# Nanobody variants against a response regulator receiver domain

The target is a response regulator receiver domain-containing protein from the Rhizobium/Agrobacterium group.

Target sequence: MQTRTTVFAVDDDLSVRETLELVIRSAGWRPILFESAQSFLAAAVLTSPCCLLLDVNMPGVNGLDLQGMITTSRSRMPIIFVSGFGDIPMTVRGLKGGALDFLTKPIDTMALLDAVSSAVASSSFSSPRSNCVSHNWMRLAETP

Starting nanobody, numbered sequentially: EVQLVESGGGLVQAGGSLRLSCVASGIDFDDILLAWYRQPPGNERDWVATISDSLAIYADSVKGRFTVSRDNAKNTLYLQMNSLEPEDTATYYCWDWFDPIWGQGTLVTVSS

Computed backbone of the complex, before any changes:
């Protein structure tokens, strides 16, 4: 059975999430979207292959904070930042912190498709086991 | 292999305090993302808090009352629960975000 790529997205802007959902579905990928870093940490069920589209500038726990929390020696979850106007310094810090790429708002459909495809391909090539951590989490998160 | 063992639960009066412990083994405790969850009787599991080396975040329902902390030398995660209310009654689990292994949990009962 083929495993469908899951694309997680964290962005506090509803219109951005709606745009991301449409583009991700059009690629045949499974979108799972969160309005905050807290909701992502609380409810995300990691599957492989996957990647994370992560808004840089969010209230409370921002994109750099979330990147720092989930980037460990145990996980190589691919992160692509989604950057708005004025966010370039934070985006540069995220890339230095190990993010694979970034996209600018407003989202360009082809740029998103290319970035996600590349991120998933490079992660599968380097370390499939550490790409995203476990299938068993799906049963634990069935009732968020 | 990862093992997480929760303890410290019990019966406490509303307004009281309790500290839960989670002893973790089989992982590099210096580079982890750990969480507390709780499951109220007959209900779904709820996220309580998550802690990394640099940051702790909390569910809105427990902000200001609960504090997570860790002792890396003892491979132990703590949940300090203050101002407890009957709605906090649940089985509490610690959890490794990257390698989800559930222990038996520890029951906290808050009576009014």
């Amino acid at each position: 059975m083929q495993t469908r790529t899951t694309v997680f997205a964290v962005d506090d802007d509803l219109s951005v999430r709606e745009t991301l959902e449409l583009v991700i579905r059009s690629a045949g990928w499974r979108p799972i979207l969160f309005e905050s870093a807290q909701s992502f940490l609380a409810a995300a069920v990691l599957t492989s292959p996957c990647c994370l589209l992560l808004d840089v500038n969010m209230p409370g726990v921002n994109g750099l904070d979330l990147q720092g929390m989930i980037t460990t020696s145990r996980s190589r979850m691919p992160i692509i930042f989604v950057s708005g106007f004025g966010d370039i310094p934070m985006t540069v810090r995220g890339l230095k912190g190990g993010a694979l790429d970034f996209l600018t708002k407003p989202i360009d459909t082809m740029a998103l498709l290319d970035a996600v495809s590349s991120a998933v391909a490079s992660s599968s090539f380097s370390s499939p086991r550490s790409n995203c951590v476990s299938h068993n989490w799906m049963r634990l998160a069935e009732t968020p | 292999e990862v093992q997480l063992v929760e303890s410290g639960g019990g019966l406490v009066q509303a307004g009281g305090s309790l500290r839960l412990s989670c002893v973790a083994s089989g992982i590099d405790f210096d580079d982890i993302l750990l969480a507390w969850y709780r499951q109220p009787p007959g209900n779904e599991r709820d996220w309580v808090a998550t802690i990394s080396d640099s940051l702790a975040i909390y569910a809105d329902s427990v902000k200001g009352r609960f504090t997570v902390s860790r002792d890396n030398a003892k491979n132990t995660l703590y949940l300090q629960m203050n101002s407890l209310e009957p709605e906090d009654t649940a089985t509490y689990y610690c959890w490794d975000w990257f390698d989800p292994i559930w222990g038996q949990g520890t029951l906290v009962t808050v009576s009014s």

All structures and binding effects described here are computed predictions rather than measurements.

## 1. Position 99

Changing D to S at binder position 99, in CDR3, leaves predicted binding about the same. D99 only grazes target R74 and V133, and S99 still grazes R74, so the charge appears to contribute little in this pose. The starting design remains the reference.

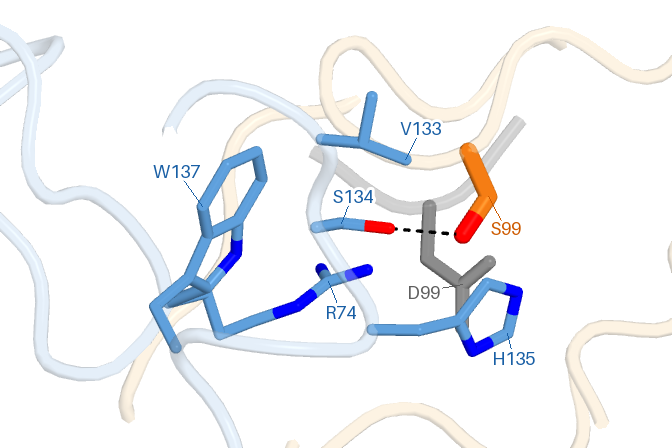
D to S at position 99 near target R74, V133, S134, H135 and W137, with the old side chain gray, the new one orange and target residues blue. Here and below, any dashes link polar atoms that lie close in one sampled model; some don't hold up in repeat predictions, and the text doesn't count them.

## 2. Position 31

Replacing D with L at position 31, in CDR1, is predicted to strengthen binding. D31 packs against target T72 and hydrogen-bonds to S73, whereas L31 merely brushes T72, S73 and R74. The pose shifts: binder I32 gains packing on target R74, and binder F98 trades target T72 for L46. This rearrangement may outweigh the lost hydrogen bonds. The candidate becomes the reference.

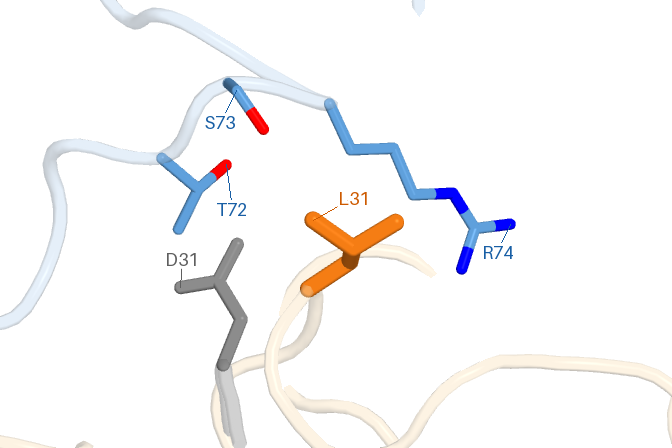
D to L at position 31, with target T72, S73 and R74.

## 3. Position 100

P to Q at position 100, in CDR3, is predicted to weaken binding. P100 has no persistent contact in the reference, and Q100 only skims target A44, V45 and L46. Despite some new packing, the shifted pose loses contacts, including the salt bridge from binder D96 to target R74. Proline's rigidity may help shape the loop. The change is dropped.

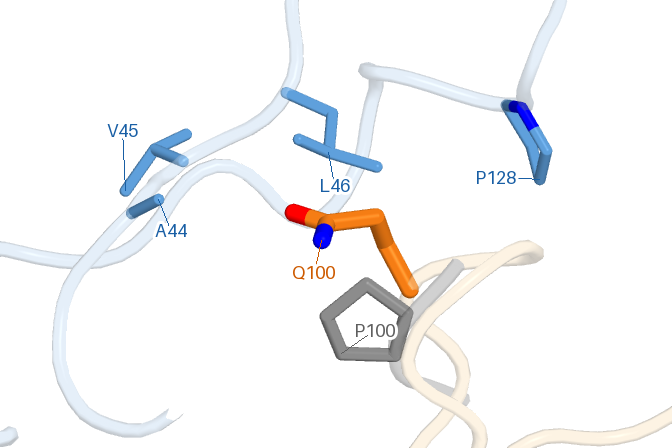
P to Q at position 100 near target A44, V45, L46 and P128, with the old binder laid onto the new pose.

## 4. Position 32

With I to E at position 32, in CDR1, predicted binding weakens. Packing against target R74 gives way to salt bridges with R74 and R129, and binder I27 also loses its packing on R74. Exposed charge pairs may not repay the lost nonpolar contact. The reference keeps I32.

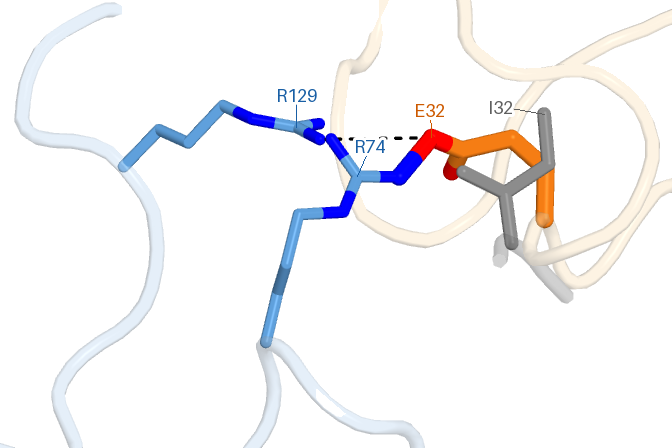
I to E at position 32, with target R74 and R129.

## 5. Position 52

S to M at position 52, in CDR2, is predicted to weaken binding sharply. S52 rests against target M69, but the candidate yields no reliable complex. The longer side chain may not fit there, and S52 stays.

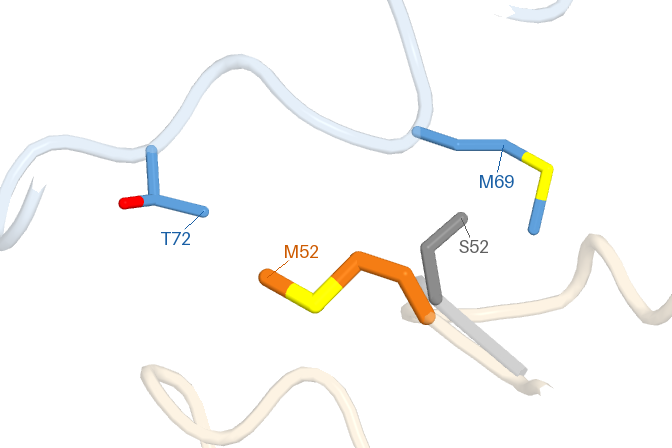
S to M at position 52 near target M69 and T72, with the variant laid onto the earlier design's pose.

## 6. Positions 33 and 52

This candidate pairs L to R at position 33, in CDR1, with S to I at position 52, and is predicted to weaken binding greatly. In the reference, L33 lies against target M69 and I70, and S52 against M69. The candidate cannot be placed with confidence. Either charge or added bulk could disturb this nonpolar patch, and neither change is kept.

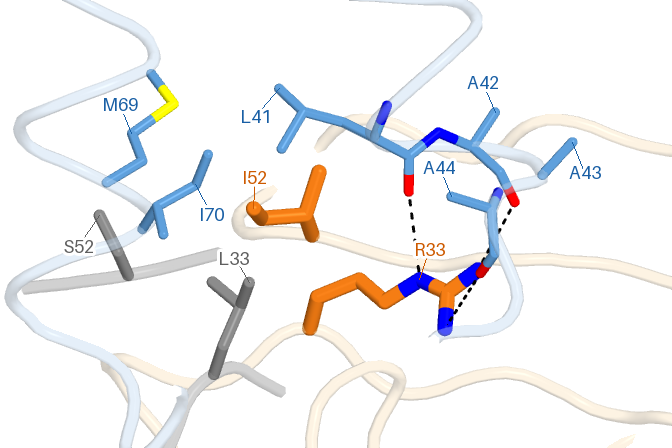
L to R at position 33 and S to I at position 52, with target L41, A42, A43, A44, M69 and I70.

## 7. Positions 31 and 52

Together, L to N at position 31 and S to A at position 52 are predicted to weaken binding. N31 brushes target S73 and R74, and A52 still meets target M69. As the pose moves, binder I27 loses packing on R74 and binder I57 on M69, although binder W97 and F98 gain some. The individual effects cannot be separated, and the reference stands.

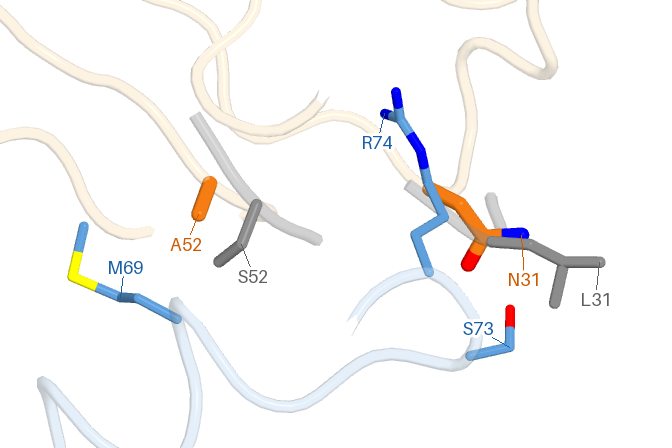
L to N at position 31 and S to A at position 52, with target M69, S73 and R74.

## 8. Position 96

Exchanging D for E at position 96, in CDR3, is predicted to weaken binding. The salt bridge to target R74 survives and binder W97 gains target I70, but binder I32 no longer packs on R74. The extra methylene may hold that arginine less favorably. D96 is retained.

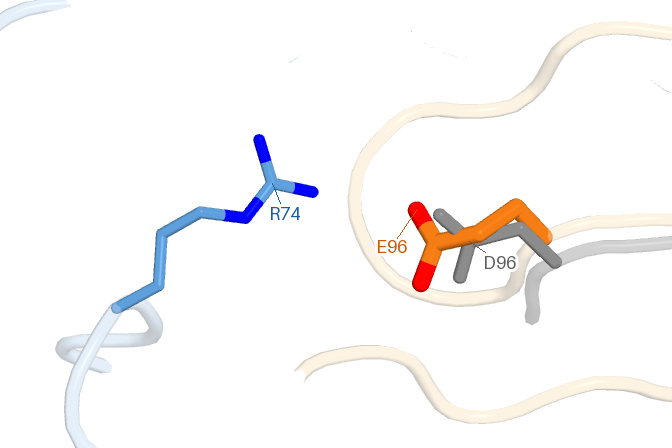
D to E at position 96, with target R74.

## 9. Position 54

Weaker binding is predicted for S to R at position 54, in CDR2. S54 makes no lasting contact, and R54 scarcely reaches target G68. These contacts do not explain the loss. The change is discarded.

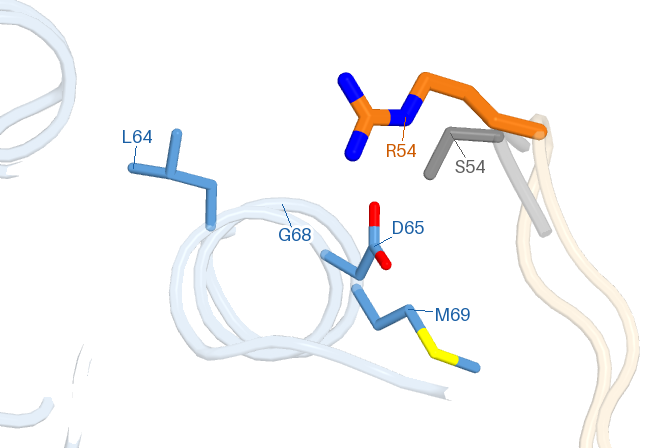
S to R at position 54, with target L64, D65, G68 and M69.

## 10. Position 58

Y to L at position 58, in CDR2, has little effect on predicted binding. The backbone hydrogen bond from Y58 to target Q38 disappears, and binder L31 takes over from I32 in packing on target R74. That bond seems dispensable, but without a gain the reference is unchanged.

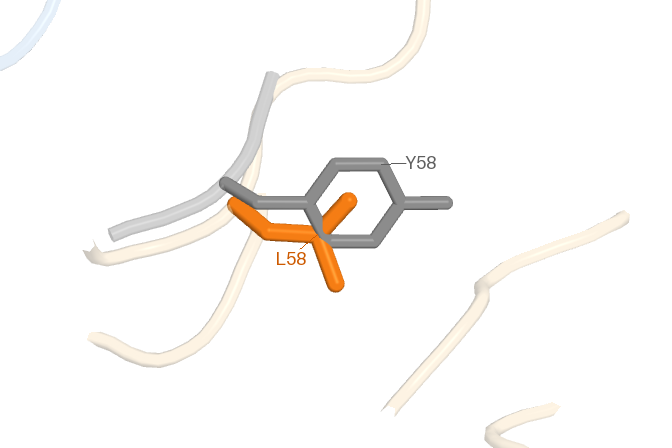
Y to L at position 58, with no target residue close enough to draw.

## 11. Positions 27 and 50

Combining I to S at position 27, in CDR1, with T to F at position 50, in CDR2, leaves predicted binding essentially level. S27 gives up packing on target R74, while F50 lies against target L41 and A42 instead of M69. Binder D96 loses its salt bridge, and binder I32, W97 and F98 find new packing around target I70 and T72. Gains and losses may cancel. Neither change is carried forward.

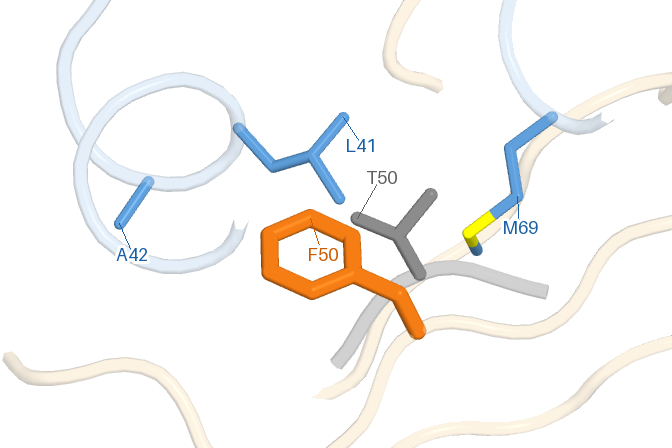
T to F at position 50, with target L41, A42 and M69.

## 12. Position 52

On its own, S to A at position 52 is predicted to weaken binding severely. No dependable pose emerges, although candidate 7 retains one with the same change. Crowding against target M69 cannot explain a loss with a smaller residue, so the serine hydroxyl may help organize CDR2. The reference keeps S52.

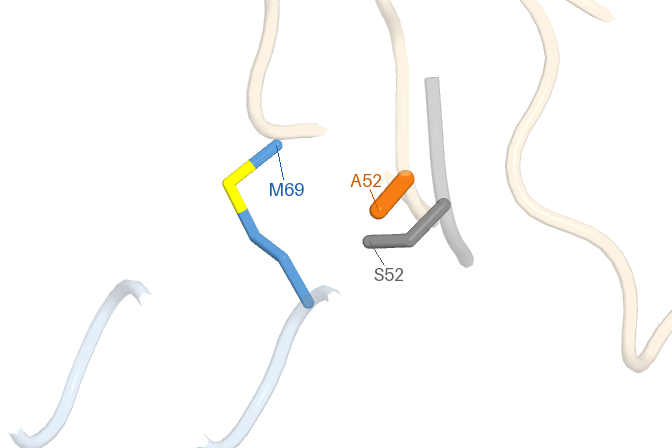
S to A at position 52, with target M69.

## 13. Position 29

F to I at position 29, in CDR1, is predicted to strengthen binding. Neither residue holds a steady contact with the target, but the pose adjusts and binder L31 now packs on target R74. The benefit is probably indirect, perhaps through loop shape. This candidate is the new reference.

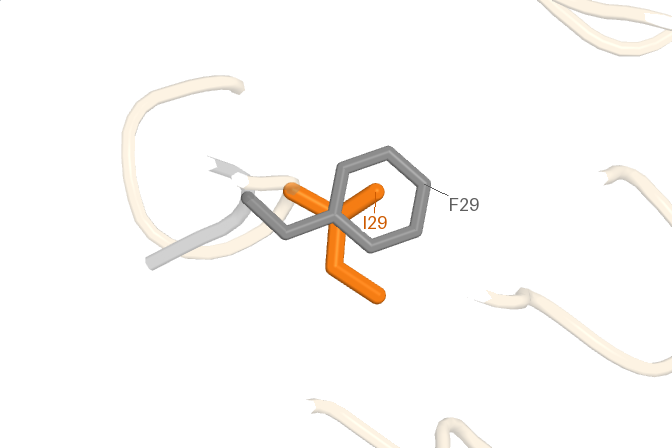
F to I at position 29, with no target residue close enough to draw.

## 14. Positions 31 and 100

Predicted binding weakens when L to D at position 31 accompanies P to Q at position 100. D31 only grazes target T72, S73 and R74, losing leucine's packing on R74, and Q100 skims target A44 to L46. Binder L33, W47 and F98 lose packing on target I70, L41 and L46, respectively, which new contacts elsewhere apparently fail to offset. Both changes are dropped.

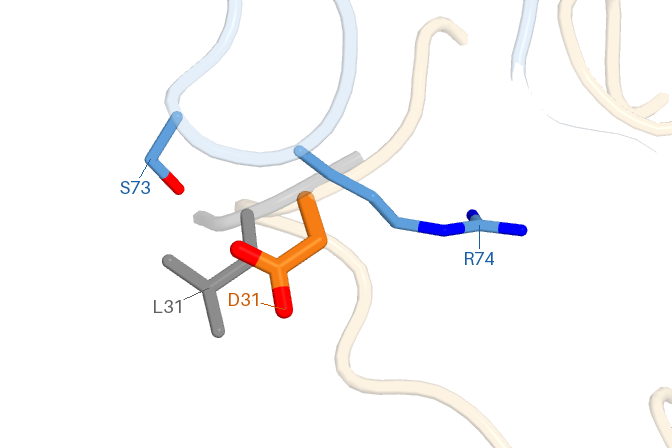
L to D at position 31, with target S73 and R74.

## 15. Position 32

Applied to the current reference, I to E at position 32 is predicted to weaken binding markedly. E32 packs on target R74 and forms a salt bridge with it, where I32 makes only slight contact. However, binder L31 loses its packing on R74 and binder W47 on target L41. As in candidate 4, the charge pair seems to displace more useful contacts. I32 stays.

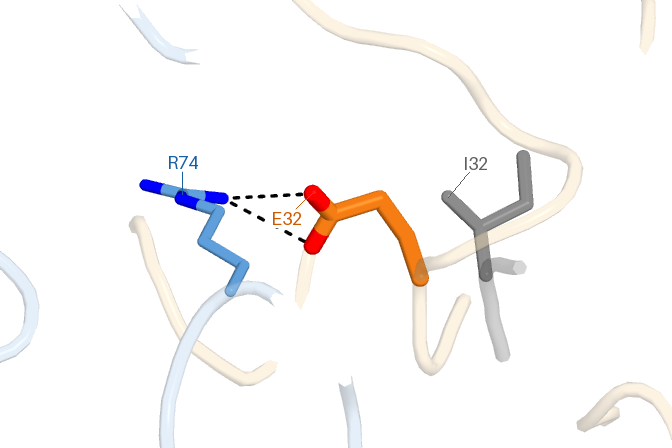
I to E at position 32, with target R74.

## 16. Position 100

P to Q at position 100, now alone on this reference, is predicted to weaken binding. Q100 again skims target A44 to L46. Binder Y37 gains a hydrogen bond to the backbone of target A42, but binder L33 and W47 lose the same packing as in candidate 14. Glutamine thus appears sufficient for those losses, and P100 is retained.

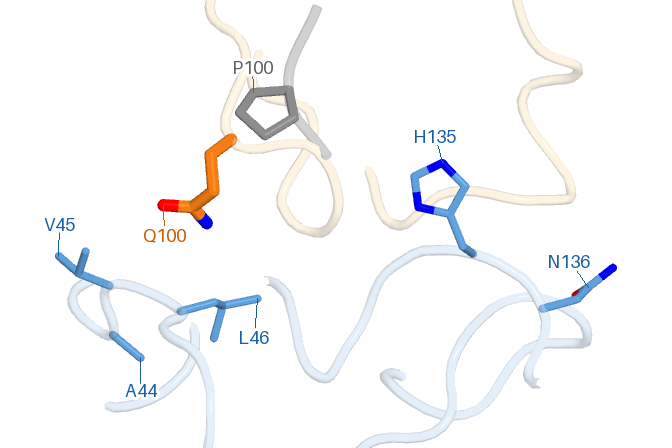
P to Q at position 100, with target A44, V45, L46, H135 and N136.

## 17. Positions 57 and 98

I to V at position 57, in CDR2, together with F to W at position 98, in CDR3, is predicted to strengthen binding. V57 preserves packing on target Q38, L41, V61 and M69. W98 keeps target L46, I70 and S75, exchanges H135 for R76 and M77, and hydrogen-bonds to the I70 backbone. Binder W97 also gains packing on I70. The larger indole ring and its NH donor offer a plausible explanation, but neither change is tested alone. Both are kept.

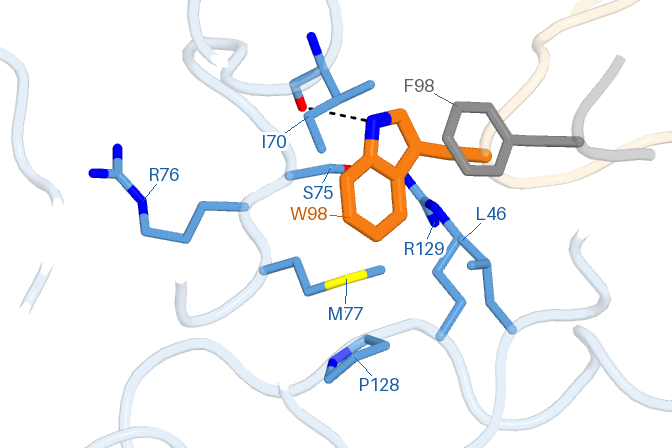
F to W at position 98, with target L46, I70, S75, R76, M77, P128 and R129.

## Final design and target preferences

Candidate 17 is the best overall, carrying I29, L31, V57 and W98. It is predicted to bind much more strongly than the starting design, with moderate confidence in the modelled interface.

Final sequence: EVQLVESGGGLVQAGGSLRLSCVASGIDIDLILLAWYRQPPGNERDWVATISDSLAVYADSVKGRFTVSRDNAKNTLYLQMNSLEPEDTATYYCWDWWDPIWGQGTLVTVSS

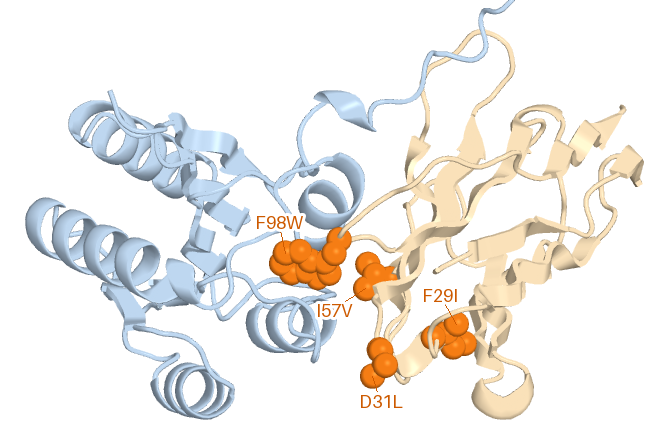
The final complex, with the target pale blue, the binder pale orange and side chains that differ from the start as orange spheres.

The predictions favor largely nonpolar coverage of target L41, L46, M69 and I70. Binder W97 and W98 supply broad aromatic packing and hydrogen bonds to the target backbone at L41 and I70, while framework W47 covers target Q38, L41 and A42. Around target M69, the model places aliphatic L33, L55 and V57 beside the small polar T50 and S52.

Near target R74, the predictions favor aliphatic residues at binder positions 29, 31 and 32, and D over E at position 96. Binder D99 pairs with target R129 in the final model, although its charge appears dispensable in the starting pose. The changes to avoid are replacing S52, with either larger or smaller residues, and introducing E32, R54 or Q100. An added salt bridge does not by itself improve predicted binding, particularly when nonpolar packing is lost.